What a Nanobody Needs to Grip a Lentilactobacillus Bacteriocin

The target is a bacteriocin from Lentilactobacillus, one of the antibacterial proteins that bacteria make; the chain shown may be only one domain of it. The binder is a nanobody of 114 residues, numbered straight along the chain rather than by an antibody scheme.

Target sequence: MKTKTMIATGLLTAGLGLGAVSTTANAASWHKGTPSALRGKWKTKPWTQSGYKYDYRSFISAHKIISEVRGLNGGPSDMAAPTVQHARYKYLGNHLYKFKGTSLGTSPSSCYIKWKSHNHIVIKPWSNNKVFSYYRY
Starting binder sequence: QVQLQESGGGLVQAGGSLRLSCAASGSDGRINFMGWYRQAPGKQREFVAISGYRGTQYAGSVKGRFTISRDNAKNTVYLQMNSLEPEDTAVYYCNVFYQMEFYWGQGTQVTVSA

Here is the predicted structure of the unmutated complex.
């Protein structure tokens, strides 16, 4: 049974500007690292599946995005998407950023992040249609 | 979406062994987080073992007796259960984490008689 209800709606908010300033008007440019406005510790609201509580956590630092699914009451924890090392980004307008880099290993990795506010981002961790709201902590 | 097919359950006497299998299908890539949970009658479902990106994890009650392994080419996870005790009697559920979602099999019964 899937009980996760963390899919975020697309609330629009003004961006913090650093990512917007750092991107070029040209579609070909990638900026090294991550936008400073997005850096920090982020987690979803918890959900319950089969008696265990979980959240997702993402840690955005200058050059990487590391994520995990975390068991909160005895379930397992492990790496999750997005995991993007050696990160580069493009600003796509409307507070939307695309990231690329490598996973833990050498495989290509990418994701999208939309900035909503200082304490709220929305992450699309892979090319599927699922998005998740994360809150700064 | 991911579909899971478990097999290998059954009846065994205490001290015996069983091997469970779970094949995952319907993914468009490798699944790196596969494992097993169990639910005994009247109890909450509990974690047994997981094989994930950061290696294996086992519940304390099965460590040393159970071994998880996997065949990545077939997206199949196995649970070798040795030195079975009556307290291991439960429905065993395959579990997969893929693209930020957990998927579960329908379960296979393991019964360990004294």

The site is mostly strand, edged by loops. Aromatic residues run through it: Trp47, Tyr52, Tyr54, Tyr56, Phe132 and Tyr134, with Trp126 in a loop. Pro76 adds a greasy patch, Glu68 and Asp78 bring negative charge, and Lys130 brings positive charge. Both the structures and the binding outcomes here are computed, not measured, and any of them may be mistaken. Each design changes the running best, which at first is the starting binder.

In which direction does F33V + M100Q shift affinity for the target?
Result: Downward; predicted affinity drops by a large margin, and the starting binder remains the running best. Phe33, in CDR1, packs on the target's Pro76 and Asp78, while Val33 has only slight contact with Asp78. Met100, in CDR3, gives way to a Gln that keeps the backbone hydrogen bond to Tyr56 and much of the packing, trading Pro125 for Trp126. Val's smaller size probably hurts, but the two mutations are not tested apart.

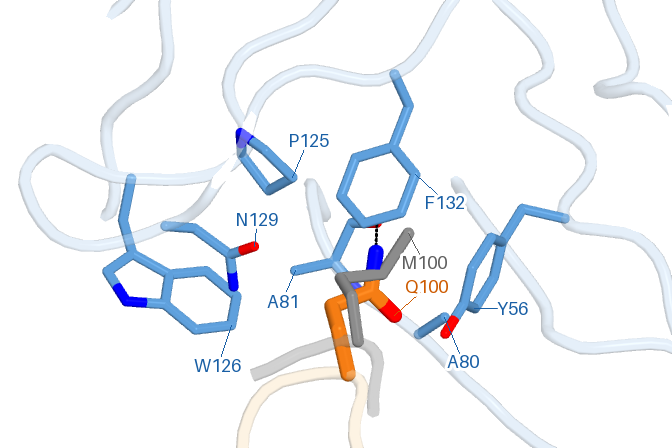
Close-up of M100Q, with the old side chain in gray, the new one in orange and target residues including Tyr56, Ala81, Pro125 and Phe132 in blue. Each close-up shows one of several predicted models, with close polar atoms joined by dashes; only those that persist from model to model count as bonds in the text.

Would the F33W + Y53S variant bind the target weaker than the running best, or stronger?
Result: Stronger, by prediction, and it becomes the running best. Trp33 keeps Phe33's packing on Pro76 and Asp78 and adds Val69. In CDR2, Tyr53 packs on the target's Met79 and Leu104; Ser53 gives up Leu104 but gains a side-chain hydrogen bond to Asp78, alongside the backbone one already there. A larger aromatic surface and a new polar contact both plausibly help, in shares this design cannot separate.

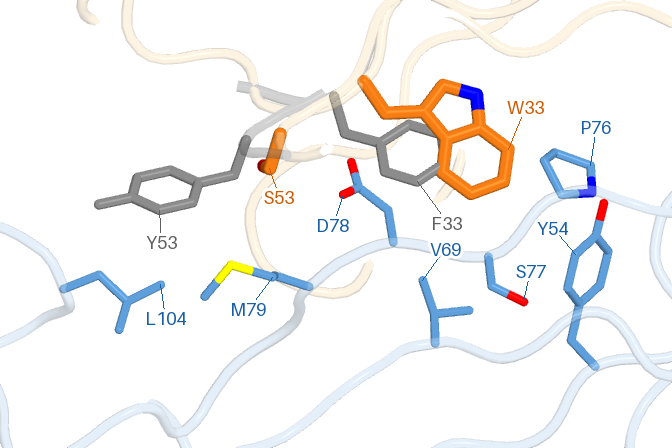
Close-up of F33W and Y53S beside the target's Val69, Pro76, Asp78 and Met79.

Suppose W33M were present. Would this binder become a poorer binder of the target?
Result: Yes, a poorer one, according to the model, so Trp33 stays. Met33 still packs on Pro76 and Asp78 but loses Val69. Nearby, the binder's Tyr37 loses its hydrogen bond to Tyr54, and Gln57 loses its bond to the backbone of Ser77. This mutation stands alone, so the drop belongs to it; Met is flexible and not aromatic, which may make it a weaker cover for this patch.

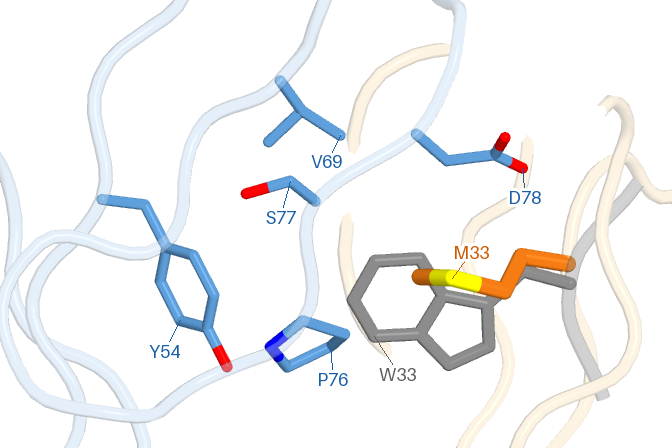
Close-up of W33M with the target's Tyr54, Val69, Pro76 and Asp78.

F102I: keep, cut, or indifferent?
Result: Indifferent; predicted binding is flat, and the running best is unchanged. Phe102, in CDR3, packs on the target's Gln49 and Tyr54. Ile102 covers both, touches Trp47 as well, and gains a backbone hydrogen bond to Gln49. The likely reading is that this spot accepts a bulky hydrophobic side chain, aromatic or not.

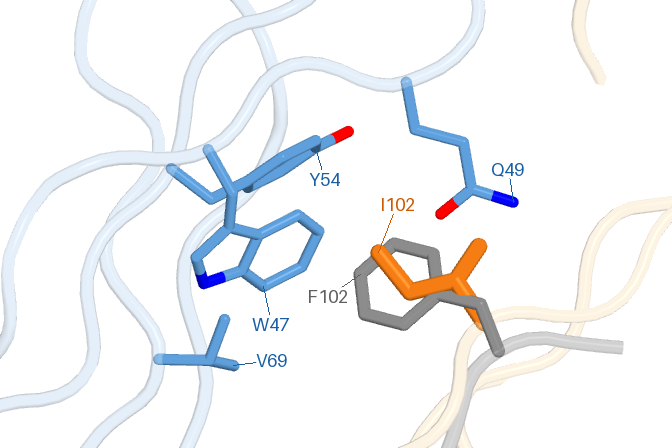
Close-up of F102I with the target's Trp47, Gln49, Tyr54 and Val69.

Which way does affinity move with R30A + W33F?
Result: Downward; affinity is predicted to fall, and the running best holds. Residue 30, in CDR1, has no lasting contact with the target as either Arg or Ala. Phe33 keeps Pro76 and Asp78 but loses Val69, much as Met33 does. Phe's smaller ring system is a plausible cause, though R30A comes along with it and cannot be cleared.

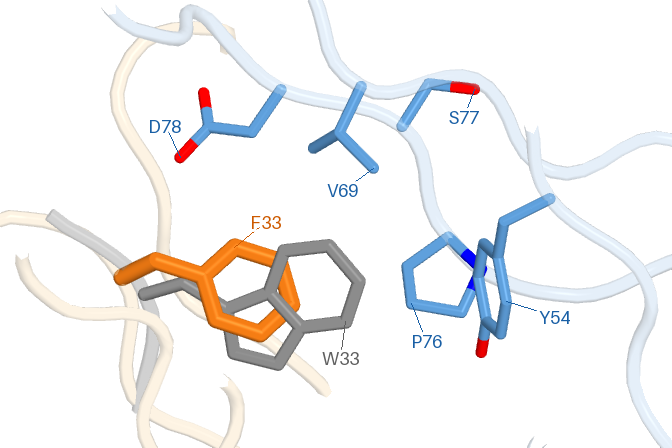
Close-up of W33F with the target's Tyr54, Val69, Pro76 and Asp78.

Is the N32R + F97Y variant a weaker binder than the running best, or a stronger one?
Result: Weaker, the prediction says, and it is not carried forward. Asn32, in CDR1, makes only slight contact with Asp78, and Arg32 does no more, despite its opposite charge. Phe97, in CDR3, packs on Tyr56 and Val69; Tyr97 keeps only Val69. The binder's Trp104 also loses its packing on Gln49. Lost contact around residue 97 may explain the drop, but the pair is tested only together.

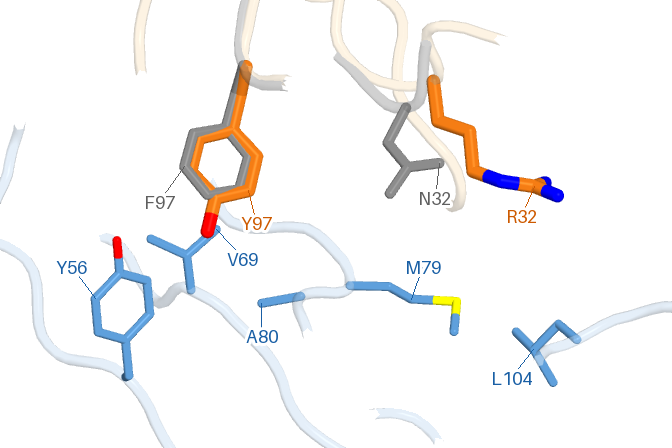
Close-up of F97Y and N32R, the old binder laid onto the new pose, with the target's Tyr56, Val69 and Met79.

Suppose F97G were present. Does the binder get poorer?
Result: Yes, much poorer by prediction, and Phe97 stays. Gly97 has no side chain, so the packing on Tyr56 and Val69 disappears and nothing replaces it. Met100 next door also loses Ala81. With a single mutation, the large loss can be pinned on position 97, most likely on the missing side chain.

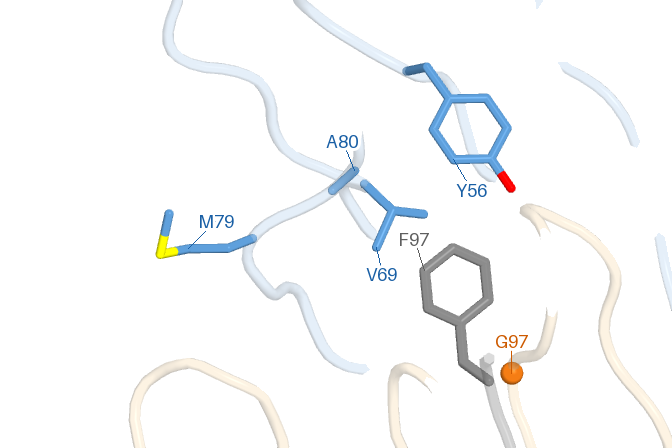
Close-up of F97G with the target's Tyr56, Val69, Met79 and Ala80.

What is the call on R54E + F102T: keep, cut, or indifferent?
Result: Cut; binding is predicted to worsen greatly, and the running best stands. Arg54, in CDR2, forms a salt bridge with the target's Glu68 and packs on Asp78. Glu54 reverses the charge facing two acids, so repulsion is a fair inference. Thr102 is smaller and more polar than Phe102. The model places neither new side chain with confidence, and the blame cannot be divided.

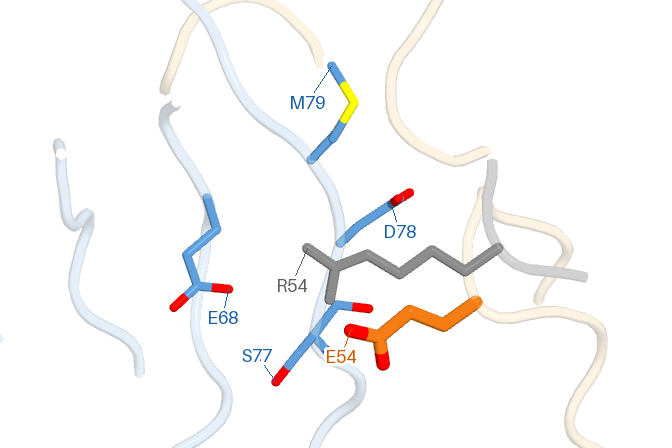
Close-up of R54E with the target's Glu68, Ser77, Asp78 and Met79.

Does R54K + T56P push affinity up or down?
Result: Upward; affinity is predicted to rise, and this is the new running best. The contacts do not explain it. Lys54 keeps the positive charge but touches Glu68 and Asp78 only lightly, without Arg's salt bridge. Residue 56, also in CDR2, has no lasting target contact as Thr or Pro. Which mutation helps is left open.

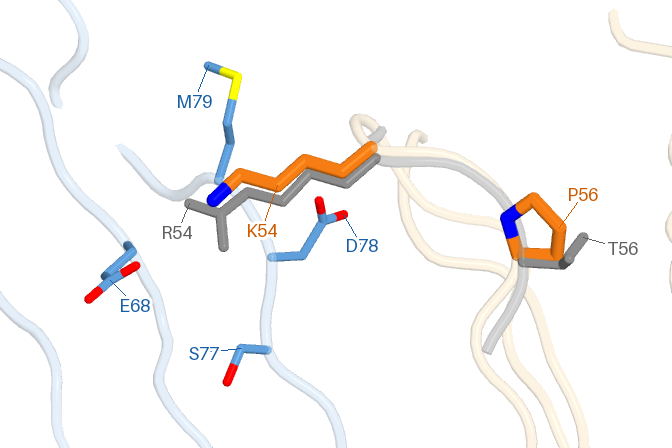
Close-up of R54K and T56P with the target's Glu68, Ser77, Asp78 and Met79.

Against the running best, does I50W + F102M bind weaker or stronger?
Result: Weaker, and by a wide predicted margin; both mutations are dropped. Ile50, in CDR2, packs on Pro76. Trp50 does too, and adds a hydrogen bond to Asp78, but Trp33 loses its packing on Val69 and Pro76. Met102 keeps Gln49 and Tyr54 and loses Trp47. Perhaps the bulk of Trp50 crowds Trp33, though Met102 may share the fault.

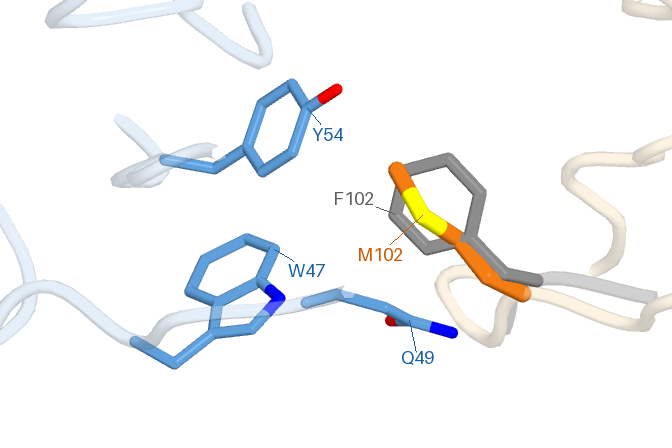
Close-up of F102M with the target's Trp47, Gln49 and Tyr54.

Suppose S53Q + F102T were present. Would the binder be worse off?
Result: Yes, a far poorer binder by prediction, and the running best is kept. Gln53 retains the backbone hydrogen bond to Asp78 and reaches Leu104 as well as Met79, but loses Ser53's side-chain bond to Asp78. Thr102 packs only on Gln49, leaving Trp47 and Tyr54. Thr's small size is a likely part of the problem, with S53Q's share unknown.

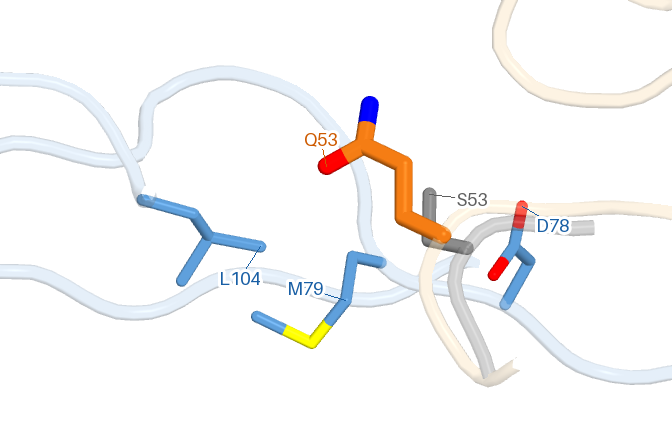
Close-up of S53Q with the target's Asp78, Met79 and Leu104.

E101D + F102N: keep, cut, or indifferent?
Result: Cut; predicted binding worsens sharply, so neither mutation survives. Glu101, in CDR3, packs on the target's Lys130 and forms a salt bridge with it. The shorter Asp101 keeps the salt bridge but not the packing. Asn102 touches only Gln49. A polar side chain among aromatic neighbors probably costs binding, but the pair hides how much each mutation matters.

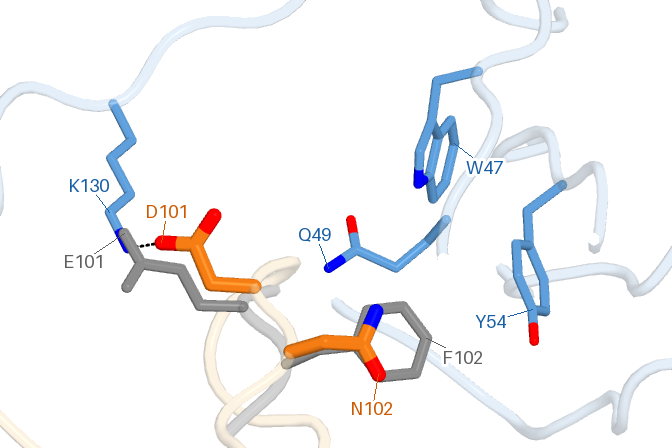
Close-up of F102N and E101D with the target's Trp47, Gln49, Tyr54 and Lys130.

In which direction does F102D, on its own, move affinity?
Result: Downward; a large drop in affinity is predicted, and Phe102 remains. Phe102 packs on Trp47, Gln49 and Tyr54, while the model cannot settle where Asp102 sits. Here the loss does belong to position 102. A charged side chain is likely a poor match for a greasy, aromatic patch.

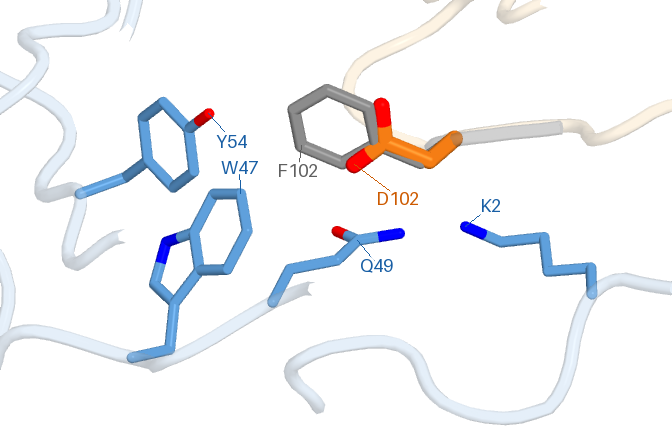
Close-up of F102D with the target's Lys2, Trp47, Gln49 and Tyr54.

Would W33F + Q57R leave the binder weaker than the running best, or stronger?
Result: Weaker, by a large predicted margin, and the running best is untouched. Gln57, in CDR2, packs on Pro76 and hydrogen-bonds to the backbone of Ser77; Arg57 instead forms a salt bridge with Asp78. Phe33 loses Val69 and Pro76. The whole pose shifts, and Phe47 and Ser53 lose packing too. The new salt bridge apparently does not repay those losses, whichever mutation causes them.

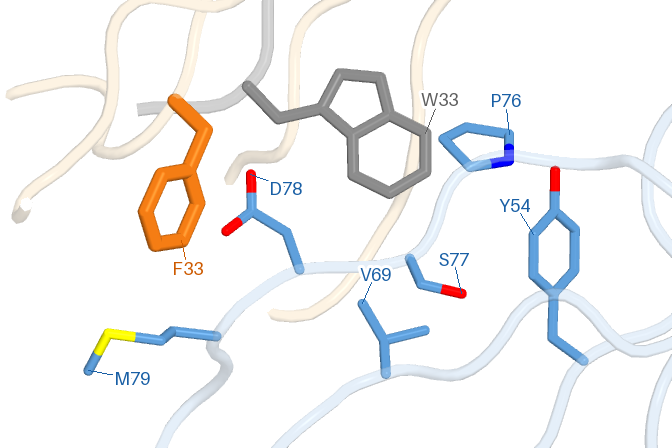
Close-up of W33F with the target's Val69, Pro76, Asp78 and Met79.

Suppose Q57L + F97M were present. Would this be a poorer binder?
Result: Yes, far poorer in the prediction, and the pair is set aside. Leu57 still packs on Pro76 but cannot make Gln57's side-chain hydrogen bond to Ser77. Met97 keeps Phe97's packing on both Tyr56 and Val69. The lost hydrogen bond is the clearest change, but it may not account for so large a drop.

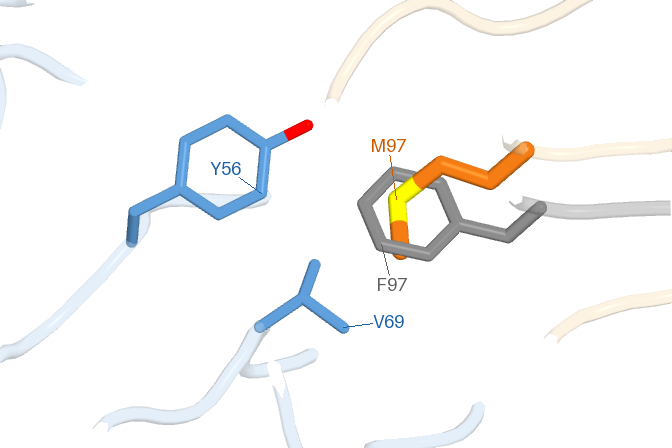
Close-up of F97M with the target's Tyr56 and Val69.

And F97N: keep, cut, or indifferent?
Result: Keep; binding is predicted to improve, and the mutation joins the running best. Asn97 gives up Phe97's packing on Tyr56 and Val69 for a hydrogen bond to Tyr56. In CDR1, Asp28 gains a bond to Ser127, and Asn32 gains bonds to Asp78 and the backbone of Met79. These polar contacts plausibly outweigh the lost packing.

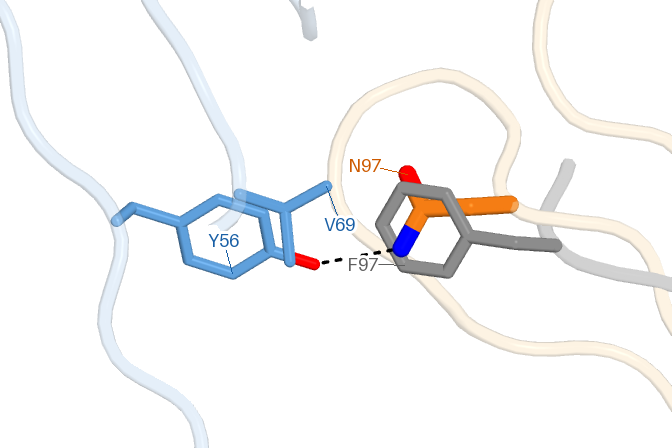
Close-up of F97N with the target's Tyr56 and Val69.

That last running best is the overall best. It carries F33W + Y53S + R54K + T56P + F97N and is predicted to bind far more strongly than the starting binder.

Final binder sequence: QVQLQESGGGLVQAGGSLRLSCAASGSDGRINWMGWYRQAPGKQREFVAISGSKGPQYAGSVKGRFTISRDNAKNTVYLQMNSLEPEDTAVYYCNVNYQMEFYWGQGTQVTVSA

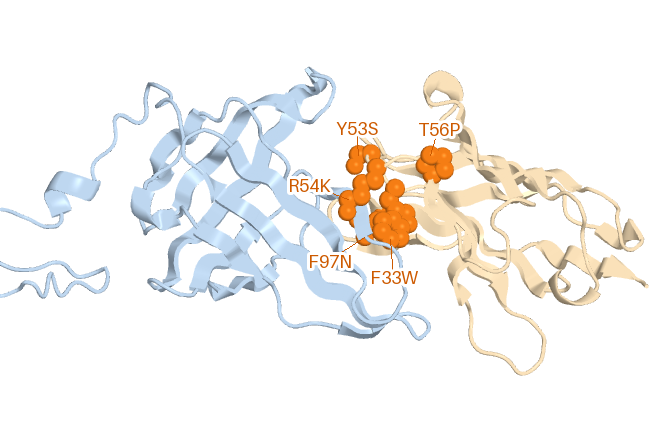
The whole final complex, target in pale blue and binder in pale orange, with the side chains that differ from the start as orange spheres.

So what does this target want from a binder? The predictions favor a broad aromatic at position 33, where Trp covers Val69, Pro76 and Asp78; every design with Val, Met or Phe there ranks lower than the one it was compared with, though only Met is tested alone. Position 102 needs a bulky hydrophobic against Trp47, Gln49 and Tyr54. Phe and Ile look equal, Asp is costly by itself, and Thr, Asn and Met appear only in losing pairs.

Position 97 favors a side chain that can bond with Tyr56: Asn does better than Phe, while Gly, which offers neither bond nor packing, does much worse. At position 53, a small polar Ser suits Asp78, and at 54 a positive charge sits sensibly near Glu68 and Asp78, though both rest on paired mutations. Keeping Gln57, Met100 and Glu101 is the cautious choice, since changes there appear only in losing pairs. Above all, the predictions advise against putting charge into the aromatic patch under 102, emptying position 97, or trading Trp33 for something smaller.